# A nanobody against a PAZ domain-containing protein

The target was a PAZ domain-containing protein from Meloidogyne graminicola.

Target sequence: MSQLSNETLLDVFKFLDFYALILIEKTNKHFCAMIKNYEKELAINTDKKMPAVNLIADVLELPFKRLSLCSTITDEQREKLVKTFKGVIIRLTNFGLRGKTYTVIGITSLSANLLTFDFKPYNSTRTQQRTIASHYVTQYHTHLKYPHLPCIHVAHHVPTMYFPPEICEIYEGIGPAMAALRI

Starting nanobody, numbered sequentially along the chain: DVQLVESGGGLVQPGGSLRLSCAASGRISSNEIIGWFRQAPGKAREFVVAINLNAPPDDAVSLEGRFTISRDNAKNTVYLQINSLRPEDTAVYYCASVRATPDVNILRPSEYDYWGQGTLVTVSS

Here is the predicted structure of the unmutated complex.
Amino acid sequence: MSQLSNETLLDVFKFLDFYALILIEKTNKHFCAMIKNYEKELAINTDKKMPAVNLIADVLELPFKRLSLCSTITDEQREKLVKTFKGVIIRLTNFGLRGKTYTVIGITSLSANLLTFDFKPYNSTRTQQRTIASHYVTQYHTHLKYPHLPCIHVAHHVPTMYFPPEICEIYEGIGPAMAALRI
Amino acid sequence: DVQLVESGGGLVQPGGSLRLSCAASGRISSNEIIGWFRQAPGKAREFVVAINLNAPPDDAVSLEGRFTISRDNAKNTVYLQINSLRPEDTAVYYCASVRATPDVNILRPSEYDYWGQGTLVTVSS
């Protein structure tokens, strides 16, 4: 099996838009390294991370103004989001959680202001139930801008980890469904 | 089992306001969503607003800003405030409950386990 030269690969990559390059970056280590090494020639910045809410807006084909006004998403819309996000690695941007990365395994149907989780305060034997949105007010003094959006479900040792999209950015890869959306 | 009883319906004038009550009895989970639906004559049940009983009232999900929700946990009662009433708000209003699992679609009536019998709201022309 012949290997294409880096110069030939770079010529091919120059015809691709930013999201195509991100998808190709996910496919193997050689392409990832090459895309990062030739950022100037590709007119991209691989350190620039797309906020997860921006990806949601793109997938749902809604302007941000509509996202801030929307209260719920349909089952069809959720299916599109799952196809896009599953397998993607997100990075947290919120103070206190900043820099942690996780693999997405799903998108919830319940929004951050309806979805609860069990919270155990440090040095307490009691577990409290909180919504995701109320937890951010209590623990981080932050009101979510998009409490009505579904949460991102991630792989972790404890299977109940969910994050609001507005504290997430796309760190690595976009799922195979993103490539299909371009066809 | 959970029993839900709506009250507070009646005849109101356009532009007025109305507060509906949903009293819950029986075993209610702390992880419960209470939703309000409405059904106009000849139409399907339509989602109005929902809240998780563990959430602050400001965290309710509503299709319109005219609908607000509050609760009194001591009475196990959820209240729906409807402002700026219009003739098209005429319907039977139902409260319903479902456990707040991540995959529940709050817009779908079939997701809800328990339903009240409804309270009629009529907005005169």

All structures and outcomes described here were computed from models of the interface, and none was measured.

## Trial 1: I106M

The starting nanobody served as the first reference. Its Ile106, in CDR3, rested against the target's Thr72 and Leu114 and was changed to methionine. The variant was a much poorer predicted binder, with no reliable placement on the target. Methionine is also hydrophobic, but longer and more flexible, so the site may depend on isoleucine's compact, branched shape.

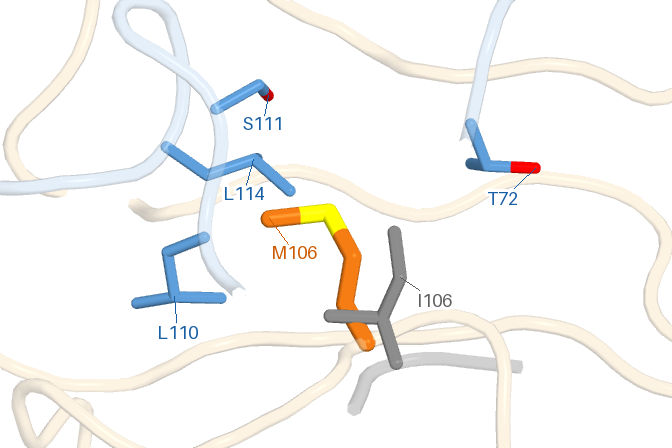
I106M, laid onto the earlier pose near the target's Thr72, Leu110 and Leu114, with the old side chain gray, the new one orange and target residues blue. In every panel, a dashed line is a polar contact in that particular model; a bond that most other predictions lack is treated as absent in the text.

## Trial 2: L107P

The neighboring CDR3 residue, Leu107, also lay against the target's Thr72. Replacing it with proline gave a far poorer predicted binder whose position on the target was uncertain. Proline offers less hydrophobic reach, lacks a backbone NH and restricts the chain, any of which could have disturbed this stretch of the loop.

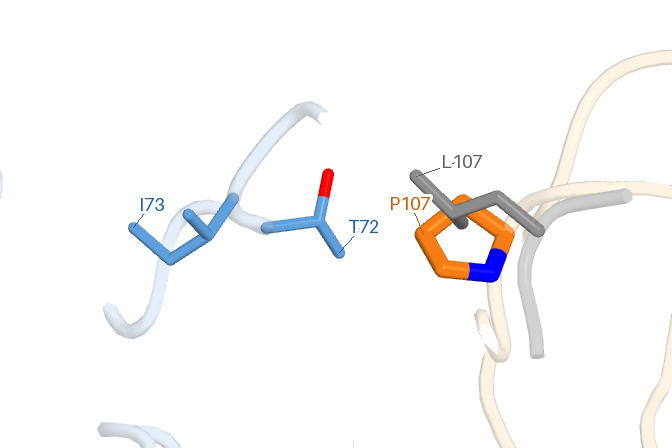
L107P beside the target's Thr72 and Ile73.

## Trial 3: D103S

Asp103 in CDR3 formed a salt bridge with the target's Arg78 and was changed to serine. This was a much poorer predicted binder, and no trustworthy pose emerged. Serine is short and neutral, so the likely cause was the loss of a negative partner for the arginine.

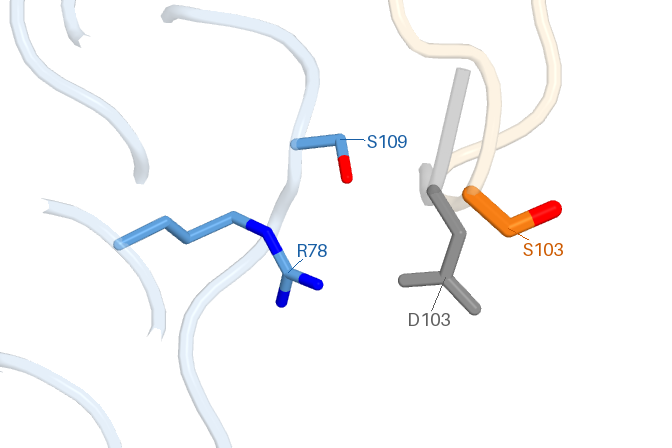
D103S with the target's Arg78 and Ser109.

## Trial 4: P102L

Leucine replaced Pro102, a CDR3 residue that nestled against the target's Thr108, Leu115 and Tyr162 while its backbone hydrogen-bonded with that of Ser109 and Leu110. The result was a far poorer predicted binder without a dependable pose. The proline ring probably both fitted this surface and held the backbone in position for pairing, which a larger, freer leucine might not do.

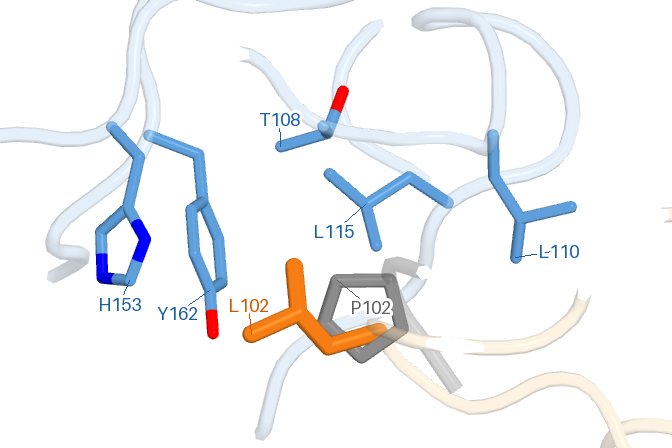
P102L among the target's Thr108, Leu110, Leu115, His153 and Tyr162.

## Trial 5: S30V

Ser30 in CDR1, which hydrogen-bonded to the target's Gln129, was changed to valine. The variant was a better predicted binder and became the reference.

Val30 itself made no lasting contact with the target. The binder's Asn31 also let go of Thr116 and Gln129, while its Glu32 and Asn52 gained hydrogen bonds to Thr116. The benefit therefore seemed indirect, perhaps from a rearrangement of CDR1 that gave the target's threonine more suitable partners.

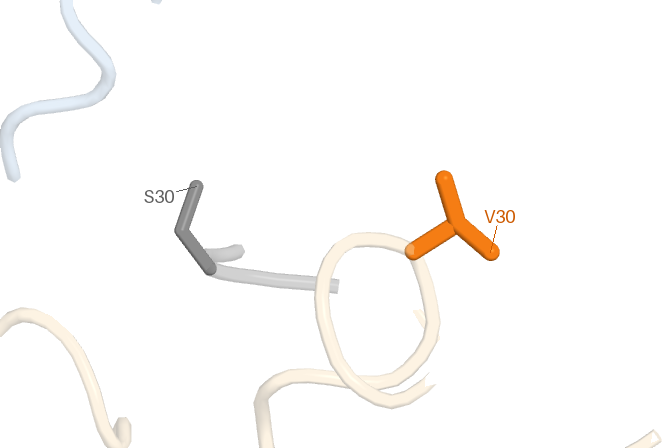
S30V, with the old binder laid onto the new pose and no target residue near enough to be drawn.

## Trial 6: D59S

Asp59 in CDR2 leaned on the target's Asn113 and hydrogen-bonded to it through its backbone. With serine here, the nanobody was a poorer predicted binder than the reference.

Ser59 had no persistent target contact. The binder's Glu32 and Asn52 lost their bonds to Thr116, which returned to Asn31, and Ile106 left the target's Thr72, although Pro56 gained packing against Ser134. Since serine has the same backbone atoms, the aspartate side chain may have helped to position the loop.

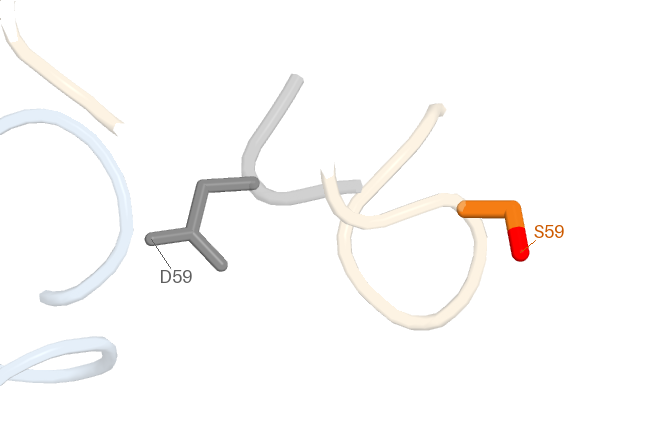
D59S, with the old binder laid onto the new pose and no target residue within drawing range.

## Trial 7: I33V

Ile33 in CDR1, which packed against the target's Leu110, was shortened to valine. A much poorer predicted binder resulted, and it could not be placed with confidence. Valine keeps the branching and lacks just one carbon, which suggests that this hydrophobic contact needed isoleucine's full reach.

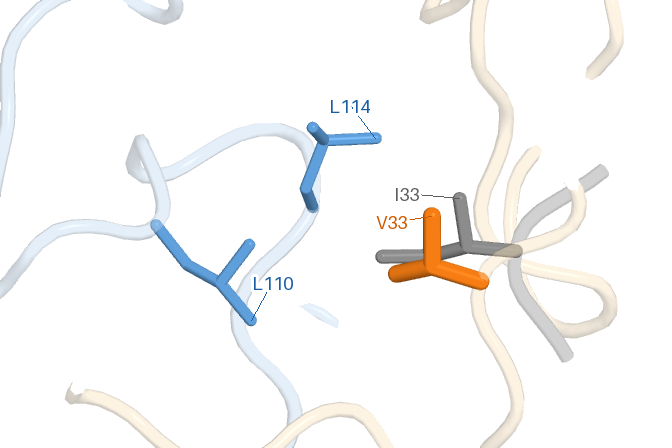
I33V next to the target's Leu110 and Leu114.

## Trial 8: S29T

Ser29 in CDR1 only grazed the target's Gln129 and was changed to threonine. The variant was a comparable predicted binder, and the reference was kept. Threonine brushed Gln129 just as lightly, so its extra methyl group apparently found little to gain or disturb at this edge of the interface.

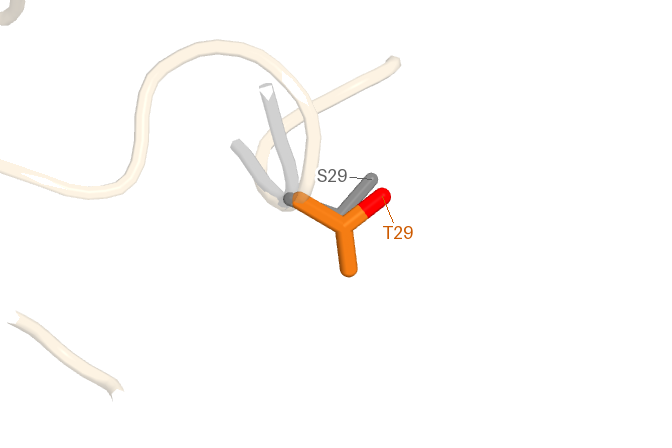
S29T, with no target residue close enough to be drawn.

## Trial 9: A100V

Ala100 in CDR3 was in slight contact with the target's Leu110, Leu114, Leu115 and Thr116. Changing it to valine produced a poorer predicted binder.

Val100 still only skimmed Leu110, Leu114 and Thr116. The binder's Asn31 again replaced Glu32 and Asn52 as the partner of Thr116, and Ile106 lost its hold on the target's Thr72. The added nonpolar bulk brought no firm packing and may have nudged the surrounding loops out of place.

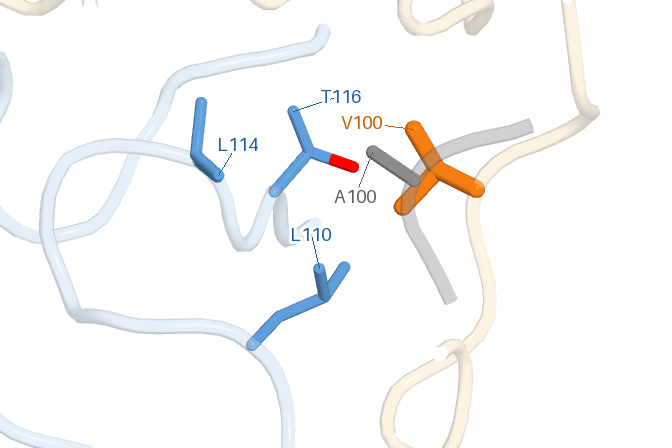
A100V facing the target's Leu110, Leu114 and Thr116.

## Trial 10: N105F

Asn105 in CDR3 hydrogen-bonded to the target's Asp75. Phenylalanine in its place made the nanobody a far poorer predicted binder, with no credible pose. The ring cannot replace the amide as a hydrogen-bond donor, and it probably put a nonpolar surface beside a charged group.

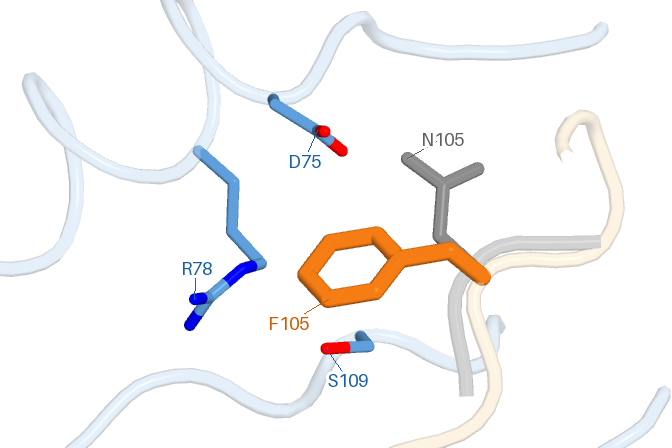
N105F near the target's Asp75, Arg78 and Ser109.

## Trial 11: N105I

The same Asn105, partner of the target's Asp75, was next changed to isoleucine. This too was a much poorer predicted binder with an unresolved placement. Isoleucine is smaller than phenylalanine, so the two results pointed more to the missing polar group than to the size of the ring.

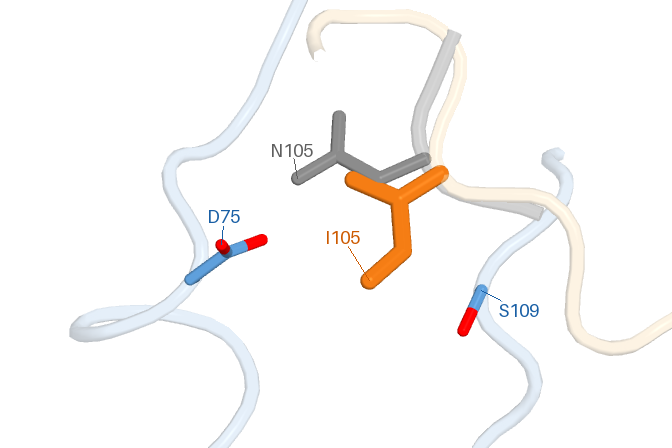
N105I near the target's Asp75 and Ser109.

## Trial 12: D59F

Phenylalanine replaced Asp59, the CDR2 residue in contact with the target's Asn113. The variant was a far poorer predicted binder, and its pose shifted.

Phe59 found no stable target contact. The binder's Glu32 and Asn52 lost their bonds to Thr116, and Asn52 no longer packed against Thr131. A new backbone hydrogen bond from the binder's Pro56 to Thr131, and packing of its Leu63 on the target's Leu69, did not compensate. As with serine, removing the aspartate may have unsettled CDR2, with the bulky ring adding to the disruption.

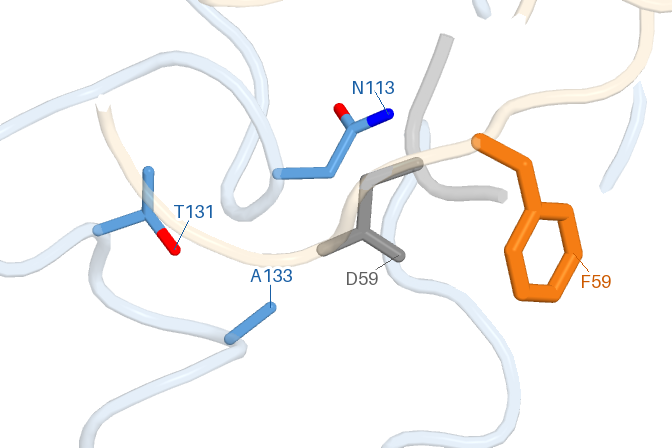
D59F with the target's Asn113, Thr131 and Ala133.

## Trial 13: A100S

Ala100, lying loosely by the target's Leu110, Leu114, Leu115 and Thr116, was changed to serine. This gave a better predicted binder, which became the reference and carried S30V/A100S.

Ser100 hydrogen-bonded to the backbone of the target's Leu114 and Thr116, and also bonded to and packed against the Thr116 side chain. The binder's Glu32 switched from Thr116 to Gln129. Despite the nearby leucines, the site apparently offered polar groups that a small hydroxyl could satisfy and that neither alanine nor valine could.

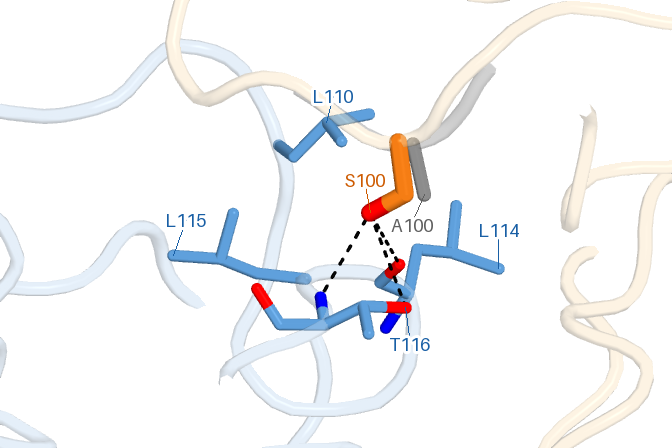
A100S facing the target's Leu110, Leu114, Leu115 and Thr116.

## Trial 14: P56G

In the reference, Pro56 of CDR2 made only glancing contact with the target's Ser134. With glycine there, the nanobody was a better predicted binder, and the change was carried into a new reference.

Gly56 had no regular target contact, and the binder's Glu32 moved back from Gln129 to Thr116. Greater backbone freedom may have let CDR2 settle more comfortably, but the contacts did not clearly explain the gain.

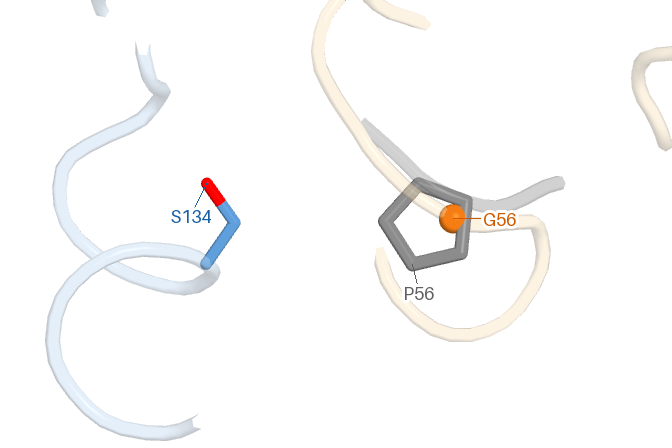
P56G beside the target's Ser134.

## Trial 15: V104F

Val104 in CDR3 packed against the target's Leu110 and made a backbone hydrogen bond to Ser109. Its phenylalanine variant was a much poorer predicted binder, for which no convincing pose was found. The ring was probably too large for a spot where the backbone had to approach the target closely.

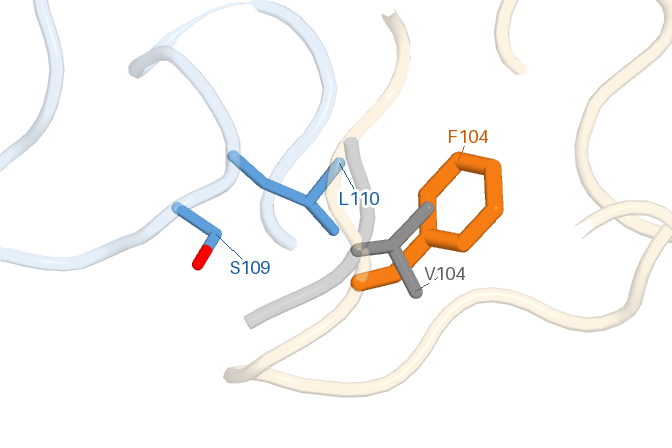
V104F with the target's Ser109 and Leu110.

## Trial 16: P57T

Pro57 in CDR2, which had no consistent contact with the target, was changed to threonine. The variant was a poorer predicted binder and was set aside. Thr57 brushed the target's Val137, and the binder's Ala60 gained a backbone hydrogen bond to Asn113. These additions did not account for the decline, which may have reflected the loss of proline's constraint on the loop.

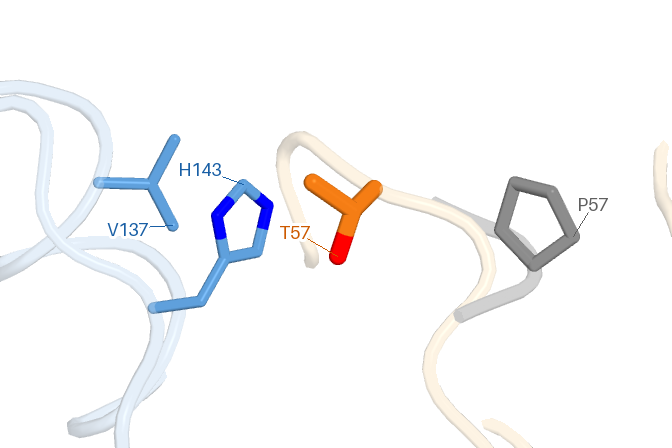
P57T near the target's Val137 and His143, with the old binder laid onto the new pose.

## The final design: S30V/P56G/A100S

The best design combined S30V/P56G/A100S. It was a far better predicted binder than the starting nanobody, and its interface was modelled with confidence.

Final sequence: DVQLVESGGGLVQPGGSLRLSCAASGRISVNEIIGWFRQAPGKAREFVVAINLNAGPDDAVSLEGRFTISRDNAKNTVYLQINSLRPEDTAVYYCASVRSTPDVNILRPSEYDYWGQGTLVTVSS

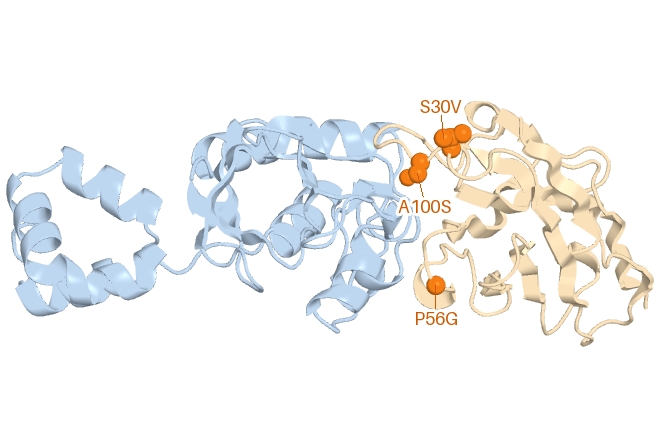
The whole final complex, with the target pale blue, the binder pale orange and the side chains that differ from the start shown as orange spheres.

## What the predictions favored

CDR3 carried most of the interface. The predictions favored Pro102 against the target's Thr108, Leu115 and Tyr162, with the backbone of Pro102 and Val104 bonded to the target's Ser109 and Leu110 segment. They also favored closely fitted aliphatic side chains, with Ile33 and Val104 on the target's Leu110, and Ile106 and Leu107 on its Thr72. Every substitution tried at these positions, even a conservative one, sharply weakened predicted binding.

The target's charged residues were best met by complementary groups: an acid at binder position 103 for Arg78, and a hydrogen-bond donor at 105 for Asp75. The binder's Arg108 also formed a salt bridge with Asp75, though it was never varied. Around the target's Leu114 and Thr116, the models favored a small hydroxyl side chain at binder position 100, alongside hydrogen bonds from Glu32 and Asn52.

At the binder's periphery, Val30 and Gly56 helped without steady target contacts, and position 29 accepted serine or threonine. Pro57 and Asp59 were preferred to the replacements tried, possibly for their effect on loop shape. The predictions argued against added nonpolar bulk at binder positions 100, 102 and 104, a hydrophobic side chain at 105, and loss of the negative charge at 103.